Designing an antibody Fv against a bacterial putative transcriptional regulator

A surface that mixes exposed hydrophobic side chains with charged ones asks two things of a binder: cover the greasy parts, and replace the water that polar groups lose on burial. This site, on a putative transcriptional regulator from bacteria, offers tryptophan, proline and leucine alongside an aspartate, a histidine and several lysines. Every structure and every verdict on binding here is computed, not measured.

Target: MNHPKGRWRAEMPKRRDTVEQDNDDKPVAAERLIFAKNFRKARIAAKLSQRDVRDKTGFAQSWVSEIETGKMAITIDNMAKLAHCVDVPLWQLLVPS

Starting Fv: VH: EVQLQQSGPELVKPGASVKMSCKASGYTNAFNYDHWVKQKPGQGLEWIGYIAPDFGIIKYNEKFKGKATLTSDKSSSTAYMELSSLTSEDSAVYYCARGYSLEYWGQGTLVTVSA VL: DIVMTQSPATLSVTPGDRVSLSCRASQSVYDYLHWYRQKSHESPRLLIKYASWRLSGIPSRFSGSGSGSDFTLSINSVEPEDVGVYYCQNSVYFTATFGSGTKLEIK

Computed backbone of the complex, before any changes:
């Protein structure tokens, strides 16, 4: 499931800015999908593989892959770390392009 | 890897304008920040401004508003800076740099303003 | 405007010395602080972004630390090729402001 924390195990899993059971059918915020698309684009523009992101941030490559599909919730702190990795300020990754 | 090639040196008279270029080699990606930086001989680095055309953003250091004009041509991957109303204070090397954190730098364009 | 103050202005060292270069911002720049080295007659080169993220190809003897308004670039064993001027630069609030630089030279 979610492996450890990585500061997010929980959670991601499961906790707080993570989805609760009664939220399973809740629409995904547009910002999650915008971030996922923009981050993937910025990563490719920086010529970084998902494994390069792992090596720079410590996030598992599979987690990075899931974030880029927009199917997984992500905390603002982790968004900021990914933004630093691709050298784009976080607010820019939240603007539809 | 991104490489930035700047236009050649300029020798110009006071009161004239000069337009210089910075071409990114093979680079067509989104999220580009193209900065310009001034360095007078023996002095430090002075940020002029940046252009981020994918978002329609241009930002200037207040000191250079009215002096510098930043433009870009995305189809040729080229950024431009024009300096107007040149004086001897404008004699410097001008760098372009790409990246929010200025990761890639051009070789510099020397501008000499001489009567 | 955010003023970036670097100290010392000049640092004369012997190869192998451990050195620390200071950069202070007049107000918090969070971790939006970057370090560059400029060798004589060359373009600046980014060494560390976001206070502590060393770029690929930069030797591990370089490290950055700090947050907010106080930052340090450390070189744990200076080599002759490290001679140059070191600049800090903040990128907070969509601007870029450089410090005045620290010249590192060999005795």
């Amino acid at each position: 499931m979610n492996h450890p924390k990585g500061r997010w195990r929980a959670e991601m899993p499961k906790r707080r800015d993570t989805v609760e059971q009664d939220n399973d059918d809740k629409p995904v915020a547009a910002e999650r999908l915008i971030f996922a698309k923009n981050f993937r684009k910025a990563r490719i523009a920086a010529k970084l593989s998902q494994r390069d992101v792992r090596d720079k941030t410590g996030f598992a490559q599979s987690w990075v892959s899931e974030i880029e599909t927009g199917k997984m919730a992500i905390t603002i702190d982790n968004m900021a770390k990914l933004a630093h990795c691709v050298d784009v300020p976080l607010w820019q990754l939240l603007v539809p392009s | 890897e991104v490489q930035l090639q700047q236009s050649g040196p300029e020798l110009v008279k006071p009161g004239a304008s000069v337009k210089m270029s910075c071409k990114a080699s093979g680079y067509t990606n989104a999220f580009n920040y193209d900065h310009w930086v001034k360095q007078k001989p023996g002095q430090g680095l002075e940020w002029i401004g940046y252009i981020a055309p994918d978002f329609g953003i241009i930002k200037y250091n207040e000191k250079f508003k009215g002096k510098a004009t930043l433009t870009s041509d995305k189809s040729s991957s080229t950024a431009y800076m024009e300096l107007s109303s040149l004086t001897s204070e404008d004699s410097a090397v001008y760098y372009c740099a790409r990246g929010y954190s200025l990761e890639y730098w051009g070789q510099g364009t020397l501008v000499t303003v001489s009567a | 405007d955010i003023v970036m103050t670097q100290s010392p202005a000049t640092l004369s060292v012997t190869p192998g010395d451990r050195v620390s270069l200071s950069c202070r911002a007049s107000q918090s720049v969070y971790d939006y602080l970057h370090w560059y080295r400029q060798k004589s007659h060359e373009s600046p080169r980014l060494l560390i972004k976001y206070a502590s993220w060393r770029l690929s190809g930069i030797p591990s003897r370089f490290s950055g630390s700090g947050s907010g308004s106080d930052f340090t670039l450390s070189i744990n064993s200076v080599e002759p090729e490290d001679v140059g001027v070191y600049y800090c630069q903040n990128s907070v609030y969509f601007t870029a402001t450089f410090g005045s630089g620290t010249k590192l030279e060999i005795k």

Binder residues carry H: or L: for the heavy or light chain, and target residues have no prefix. Numbering runs sequentially along each chain.

Round 1 tries H:F55H+H:S101Y. H:F55 in CDR-H2 rests on Q92, while H:S101 in CDR-H3 hydrogen-bonds to D87 through both backbone and side chain. The pair is predicted to weaken binding and is dropped. No reliable pose emerges, so crowding of D87 by the tyrosine is only a guess.

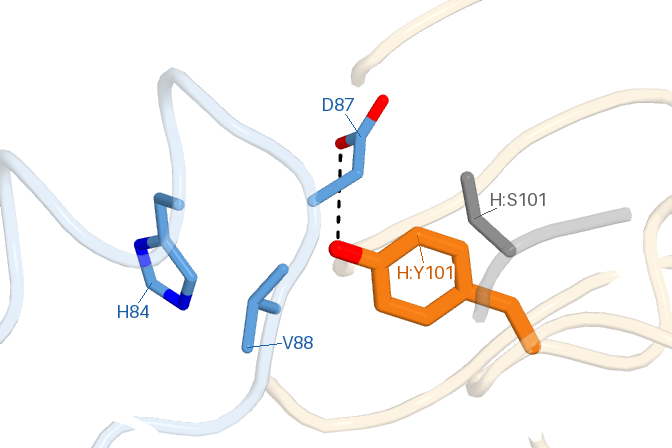
H:S101Y near H84, D87 and V88, with the old side chain gray, the new one orange and target residues blue. Each close-up shows one of several predicted models, with close polar atoms joined by dashes; the discussion ignores those that don't recur across predictions.

Round 2, H:A30E+H:G99T, enlarges two small residues, in CDR-H1 and CDR-H3, that only graze A45 and D87 respectively. It comes out ahead in the prediction and becomes the working design. H:E30 forms a salt bridge with K41, and H:T99 hydrogen-bonds to D87. Elsewhere, H:F55 reaches W91 and L:D31 loses its packing against H84. Each edit gives a charged target group a partner, so either could be responsible.

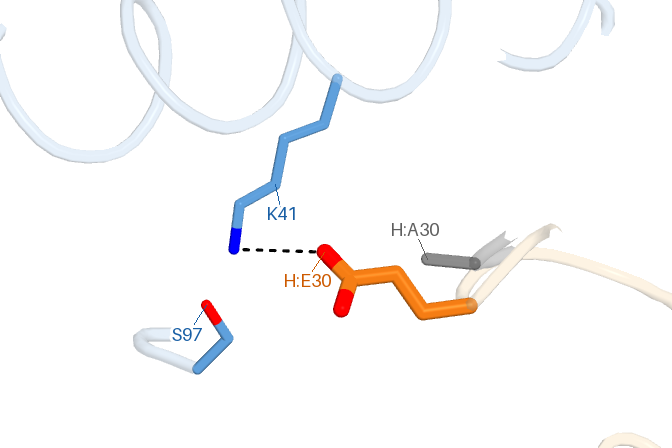
H:A30E with target K41 and S97.

Round 3 is L:W53T+L:Y93S. The CDR-L2 tryptophan lies across K56, T57, K81, H84 and C85, whereas L:Y93 in CDR-L3 has no lasting contact. The variant is expected to be a much weaker binder and is set aside. It cannot be placed with confidence, though losing the broad indole face is a plausible cause.

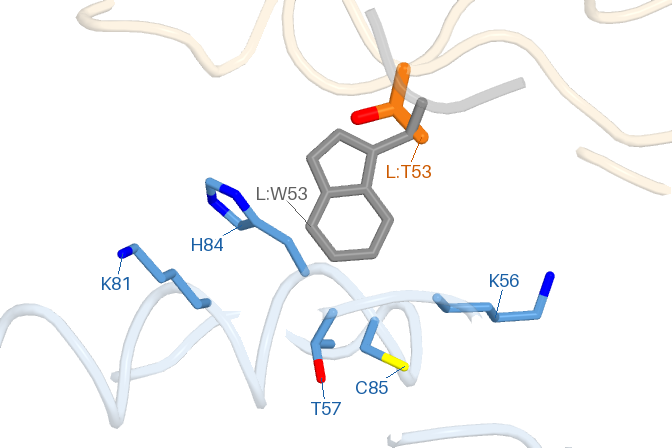
L:W53T with target K56, T57, K81, H84 and C85.

In round 4, H:A52L+L:K49N changes a CDR-H2 alanine that stays clear of the target and a framework lysine that hydrogen-bonds to the H84 backbone. This is predicted to strengthen binding, and both edits are kept. H:L52 settles against W91, L:N49 just brushes D87, and H:F31 gains a backbone hydrogen bond to Q92. Better burial of W91 is an attractive explanation, but the edits are not tested separately.

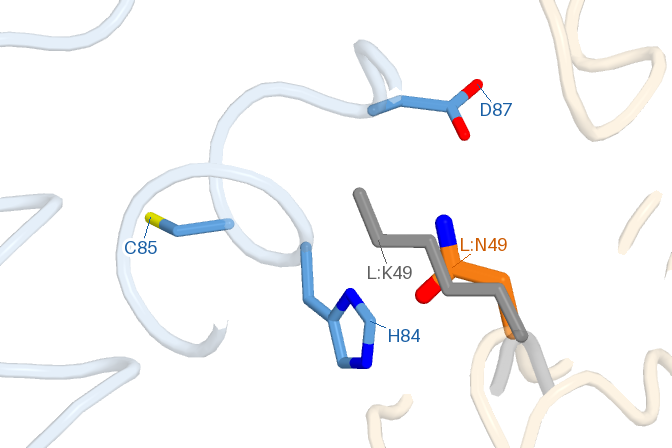
L:K49N with target H84, C85 and D87.

Round 5 alters CDR-H1 with H:N29Y+H:F31T. H:N29 leans on A45, and H:F31 nestles among N38, K41, A42, V88, Q92 and L93. The variant falls far behind in the prediction. In a changed pose, H:Y29 covers A45 and A46, while H:T31 scarcely reaches D87. The phenyl ring probably anchors the loop between target helices, a space threonine is too small to fill, although the tyrosine may share the blame.

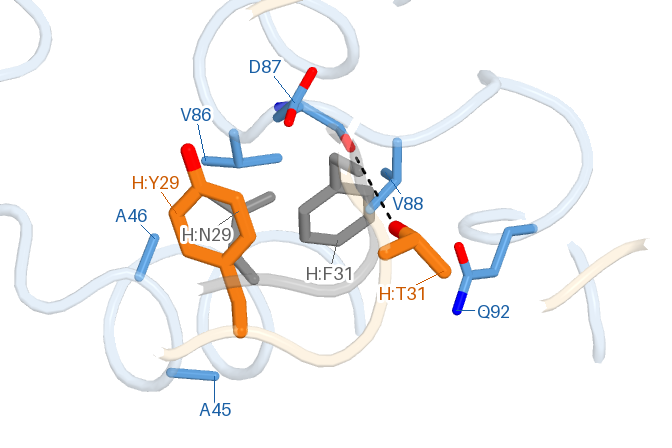
H:N29Y+H:F31T near A45, A46, D87 and Q92, with the old binder laid onto the new pose.

Round 6 makes the single edit H:Y100W, at a CDR-H3 ring lying against D87 and P89. A weaker binder is expected, so the tyrosine stays. Tryptophan touches the same residues, but H:F31 loses its contact with N38 and its backbone bond to Q92. The larger ring may disturb the seating of CDR-H1.

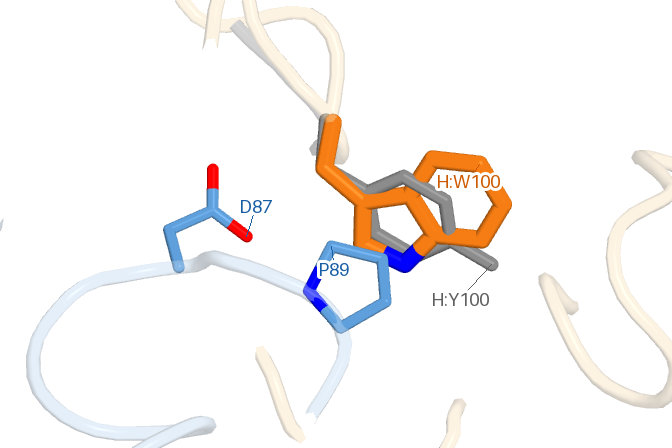
H:Y100W with target D87 and P89.

Round 7 tests L:D31S, at a CDR-L1 aspartate that hydrogen-bonds to H84. Predicted binding is essentially unchanged, and the working design keeps the aspartate. Serine lets go of the target, but L:Y32 picks up a hydrogen bond to H84 and L:F94 meets P89, which may compensate.

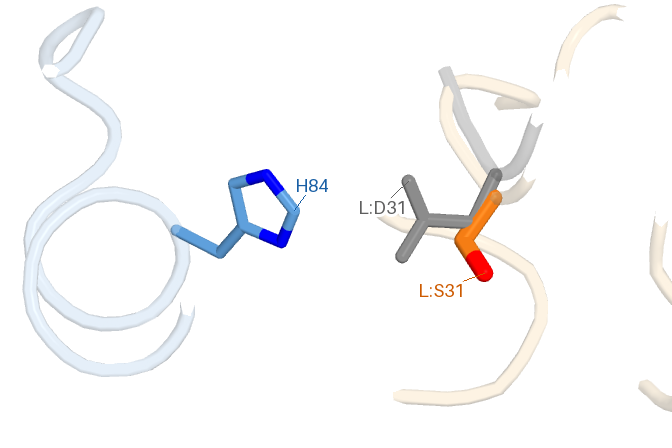
L:D31S with target H84.

Round 8 combines H:Y100W+L:W53T, changing the ring on D87 and P89 and the ring on K56, K81, H84 and C85. It is predicted to weaken binding greatly. H:W100 keeps its neighbors, but L:T53 makes no persistent contact and H:F55 leaves W91. Since H:Y100W alone costs less, the extra loss points to the light-chain tryptophan, whose reach threonine cannot match.

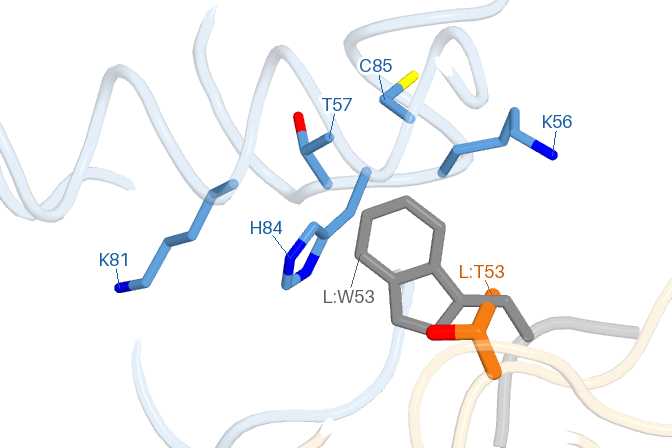
L:W53T beside target K56, T57, K81, H84 and C85.

Round 9 is L:N49Q+L:Y50I. L:N49 skims D87, while L:Y50 in CDR-L2 presses on H84 and D87 and hydrogen-bonds to the latter. The pair comes out far behind in the prediction. Glutamine remains marginal, and isoleucine retains only H84, although L:F94 gains P89. The likely cost is the tyrosine's hold on D87, since an isoleucine side chain offers no donor.

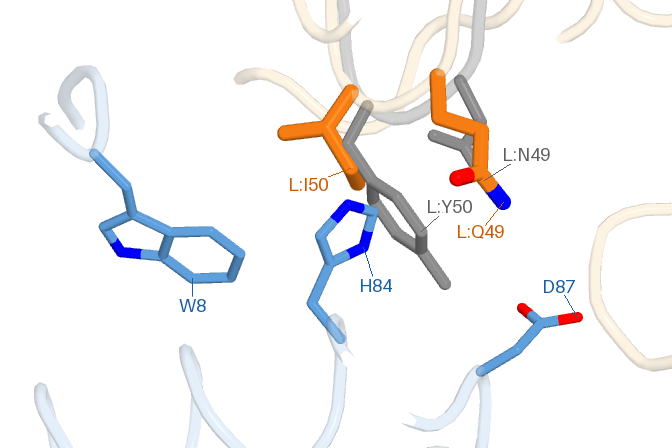
L:N49Q+L:Y50I near W8, H84 and D87, with the old binder laid onto the new pose.

Round 10, H:Y33F, concerns the hydroxyl of a CDR-H1 tyrosine that sits on P89 and Q92 and hydrogen-bonds to Q92. The result is expected to be a much weaker binder. Phenylalanine holds no stable contact, and L:Y50 no longer packs against D87. The hydroxyl appears to fix the ring in place, so that the packing goes when the bond does.

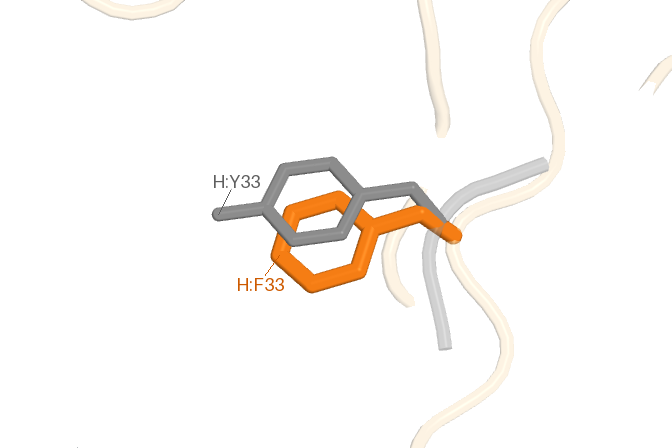
H:Y33F, with the old binder laid onto the new pose and no target residue close enough to draw.

Round 11 tries H:N29W+H:S101H, replacing the asparagine against A45 and the serine bonded to D87. This is predicted to weaken binding sharply. Without a trustworthy pose the contacts cannot say why, though once more a ring stands where the small serine was.

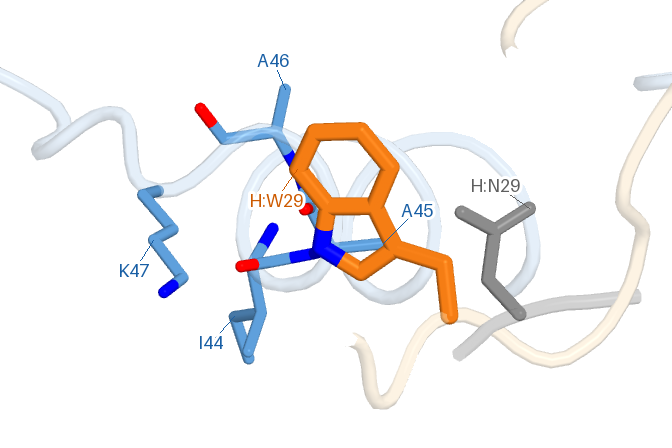
H:N29W near I44, A45, A46 and K47, with the variant laid onto the earlier design's pose.

Round 12, L:D31Q+L:Y32F, changes two partners of H84: the aspartate bonds to it and the tyrosine rests on it. The variant comes out behind in the prediction. L:F32 still touches H84, but L:Q31 does not engage. Phenylalanine cannot supply the substitute bond seen in round 7, which suggests that H84 needs a polar partner from this loop.

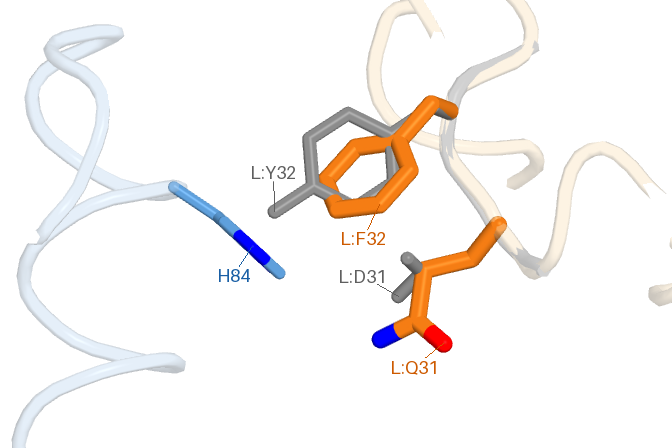
L:D31Q+L:Y32F with target H84.

Round 13 brings H:N29H+H:Y33L, at the residue beside A45 and the tyrosine holding P89 and Q92. A far weaker binder is expected, and its placement is uncertain. Leucine lacks the hydroxyl implicated in round 10, which could be enough, but the histidine's share is unknown.

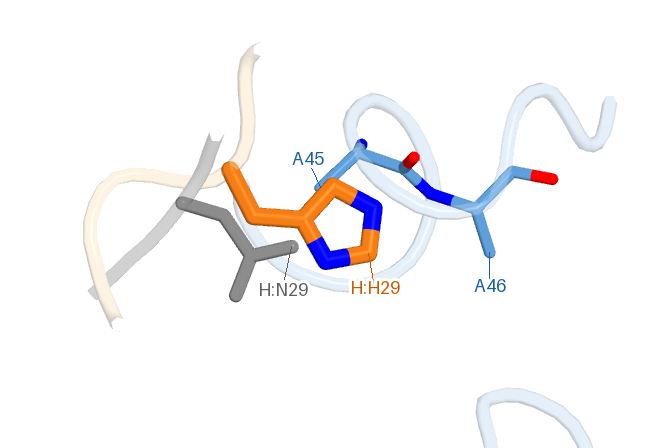
H:N29H near A45 and A46, with the variant laid onto the earlier design's pose.

Round 14 takes H:S101Y alone, again at the serine that bonds to D87. It is predicted to weaken binding. The pose shifts, and the tyrosine lies against H84 and C85 while hydrogen-bonding to the backbones of K81 and C85. These new contacts apparently do not repay the loss of serine's close fit to D87.

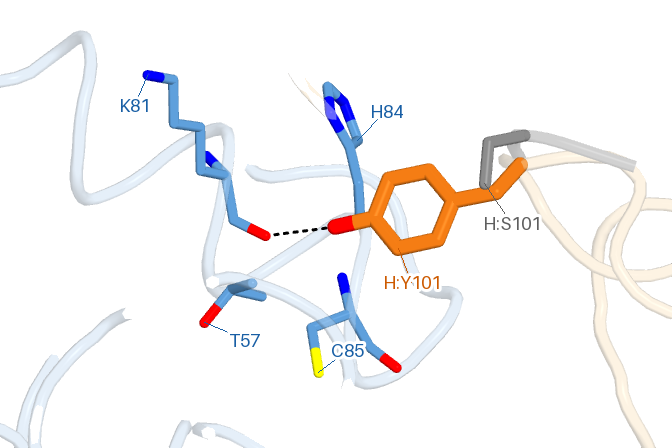
H:S101Y near T57, K81, H84 and C85, with the old binder laid onto the new pose.

Round 15 is H:F55P+L:Y50S. In the working design, still that of round 4, H:F55 covers W91, Q92 and V95, and L:Y50 engages H84 and D87. The pair lands far behind in the prediction. Proline loses the target, and serine touches and bonds to H84 but misses D87. H:F31 and L:W53 also shed contacts, despite gains at H:E30 and L:F94. Losing either ring could explain the result.

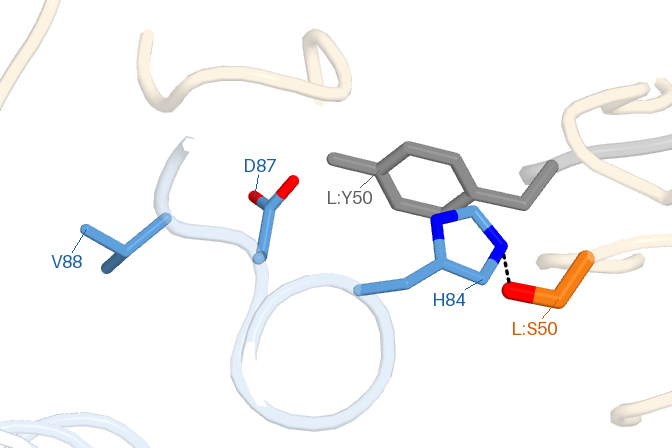
L:Y50S with target H84, D87 and V88.

Round 16 makes H:N29S, at the asparagine resting on A45. The variant is expected to be a stronger binder and becomes the working design. Serine only grazes A45, so the contacts do not explain the gain. A smaller residue may simply let CDR-H1 sit more comfortably.

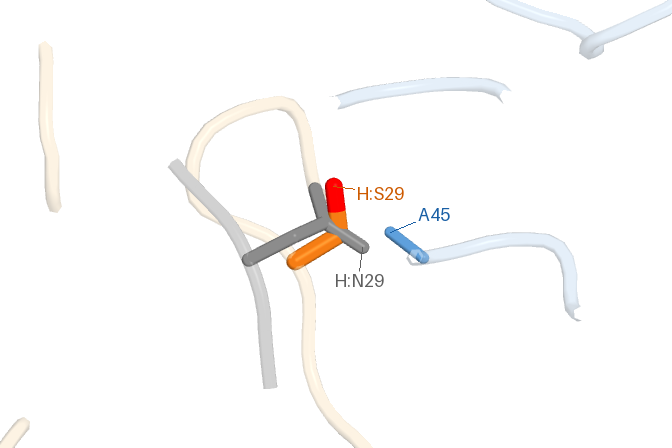
H:N29S with target A45.

Round 17 applies H:Y100W+L:D31S. H:Y100 lies on D87 and P89 with a backbone bond to D87, and L:D31 bonds to H84. The combination comes out behind in the prediction. Tryptophan preserves the tyrosine's contacts, and L:Y32 again bonds to H84 as L:S31 disengages. Rounds 6 and 7 suggest that the cost lies with the tryptophan, though these contacts do not show why.

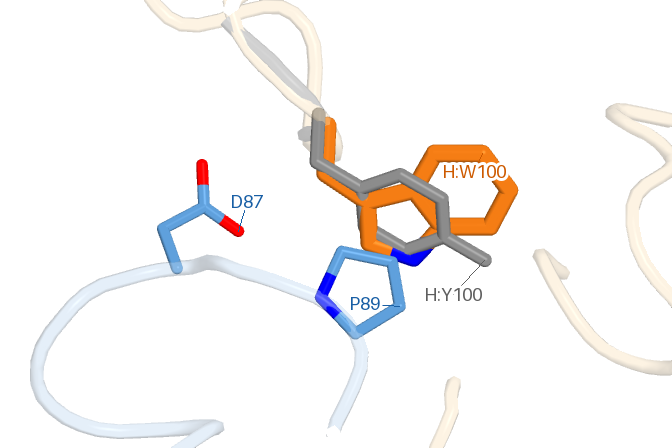
H:Y100W beside target D87 and P89.

Round 18, H:Y100W+L:A96F, pairs the same edit over D87 and P89 with one at a CDR-L3 alanine that has no regular target contact. It is predicted to weaken binding and is not kept. L:F96 finds no partner, and H:W100 keeps its packing but loses the backbone bond. The H:F31 bond to Q92, the H:F55 contact with Q92 and the L:D31 bond to H84 also go, perhaps because added bulk unsettles the fit.

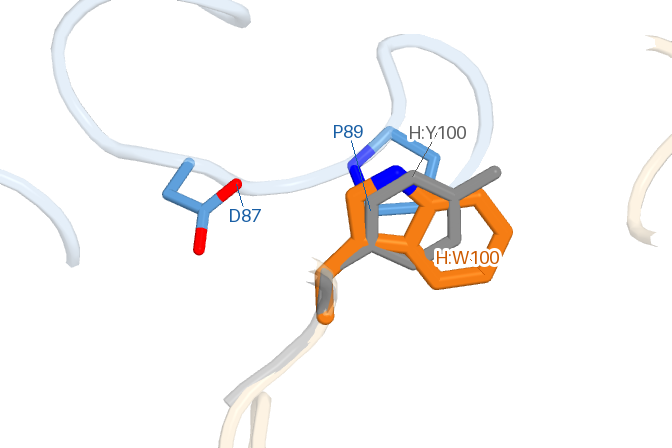
H:Y100W near target D87 and P89.

The best design overall is that of round 16, carrying H:N29S+H:A30E+H:A52L+H:G99T+L:K49N. It is expected to be a much stronger binder than the start, and its interface is modelled with confidence.

Final Fv: VH: EVQLQQSGPELVKPGASVKMSCKASGYTSEFNYDHWVKQKPGQGLEWIGYILPDFGIIKYNEKFKGKATLTSDKSSSTAYMELSSLTSEDSAVYYCARTYSLEYWGQGTLVTVSA VL: DIVMTQSPATLSVTPGDRVSLSCRASQSVYDYLHWYRQKSHESPRLLINYASWRLSGIPSRFSGSGSGSDFTLSINSVEPEDVGVYYCQNSVYFTATFGSGTKLEIK

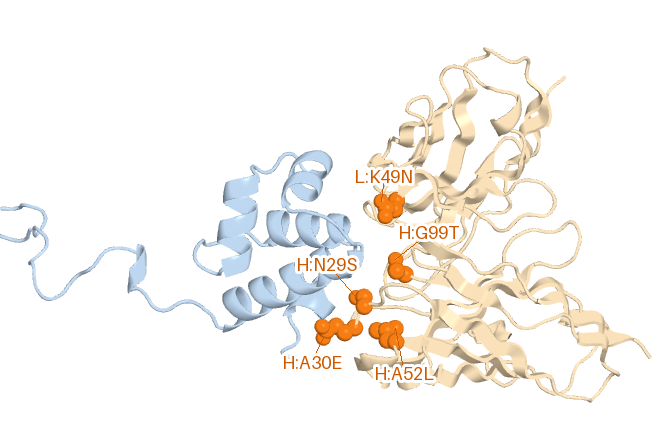
The final complex, with the target pale blue, the binder pale orange and side chains that differ from the start as orange spheres.

The predictions favor a binder that surrounds D87 with hydrogen-bond donors: compact hydroxyl residues at H:99 and H:101, the CDR-H3 backbone, and tyrosine at L:50. The like charge of H:E103 remains nearby, untested. Around this polar center they favor fitted rings, with phenylalanine at H:31 between the helices, tyrosine at H:33 bonding to Q92, tyrosine at H:100 over P89, and tryptophan at L:53 spanning K56 and the H84 region. The best model also covers W91 with hydrophobic H:L52, H:F55, H:I57 and L:F94, pairs K41 with H:E30, gives H84 a polar partner from CDR-L1, and keeps H:29 small. The changes to avoid, by these predictions, are shrinking the anchoring rings, removing hydroxyls that bond to the target, and adding bulk at H:100 or H:101.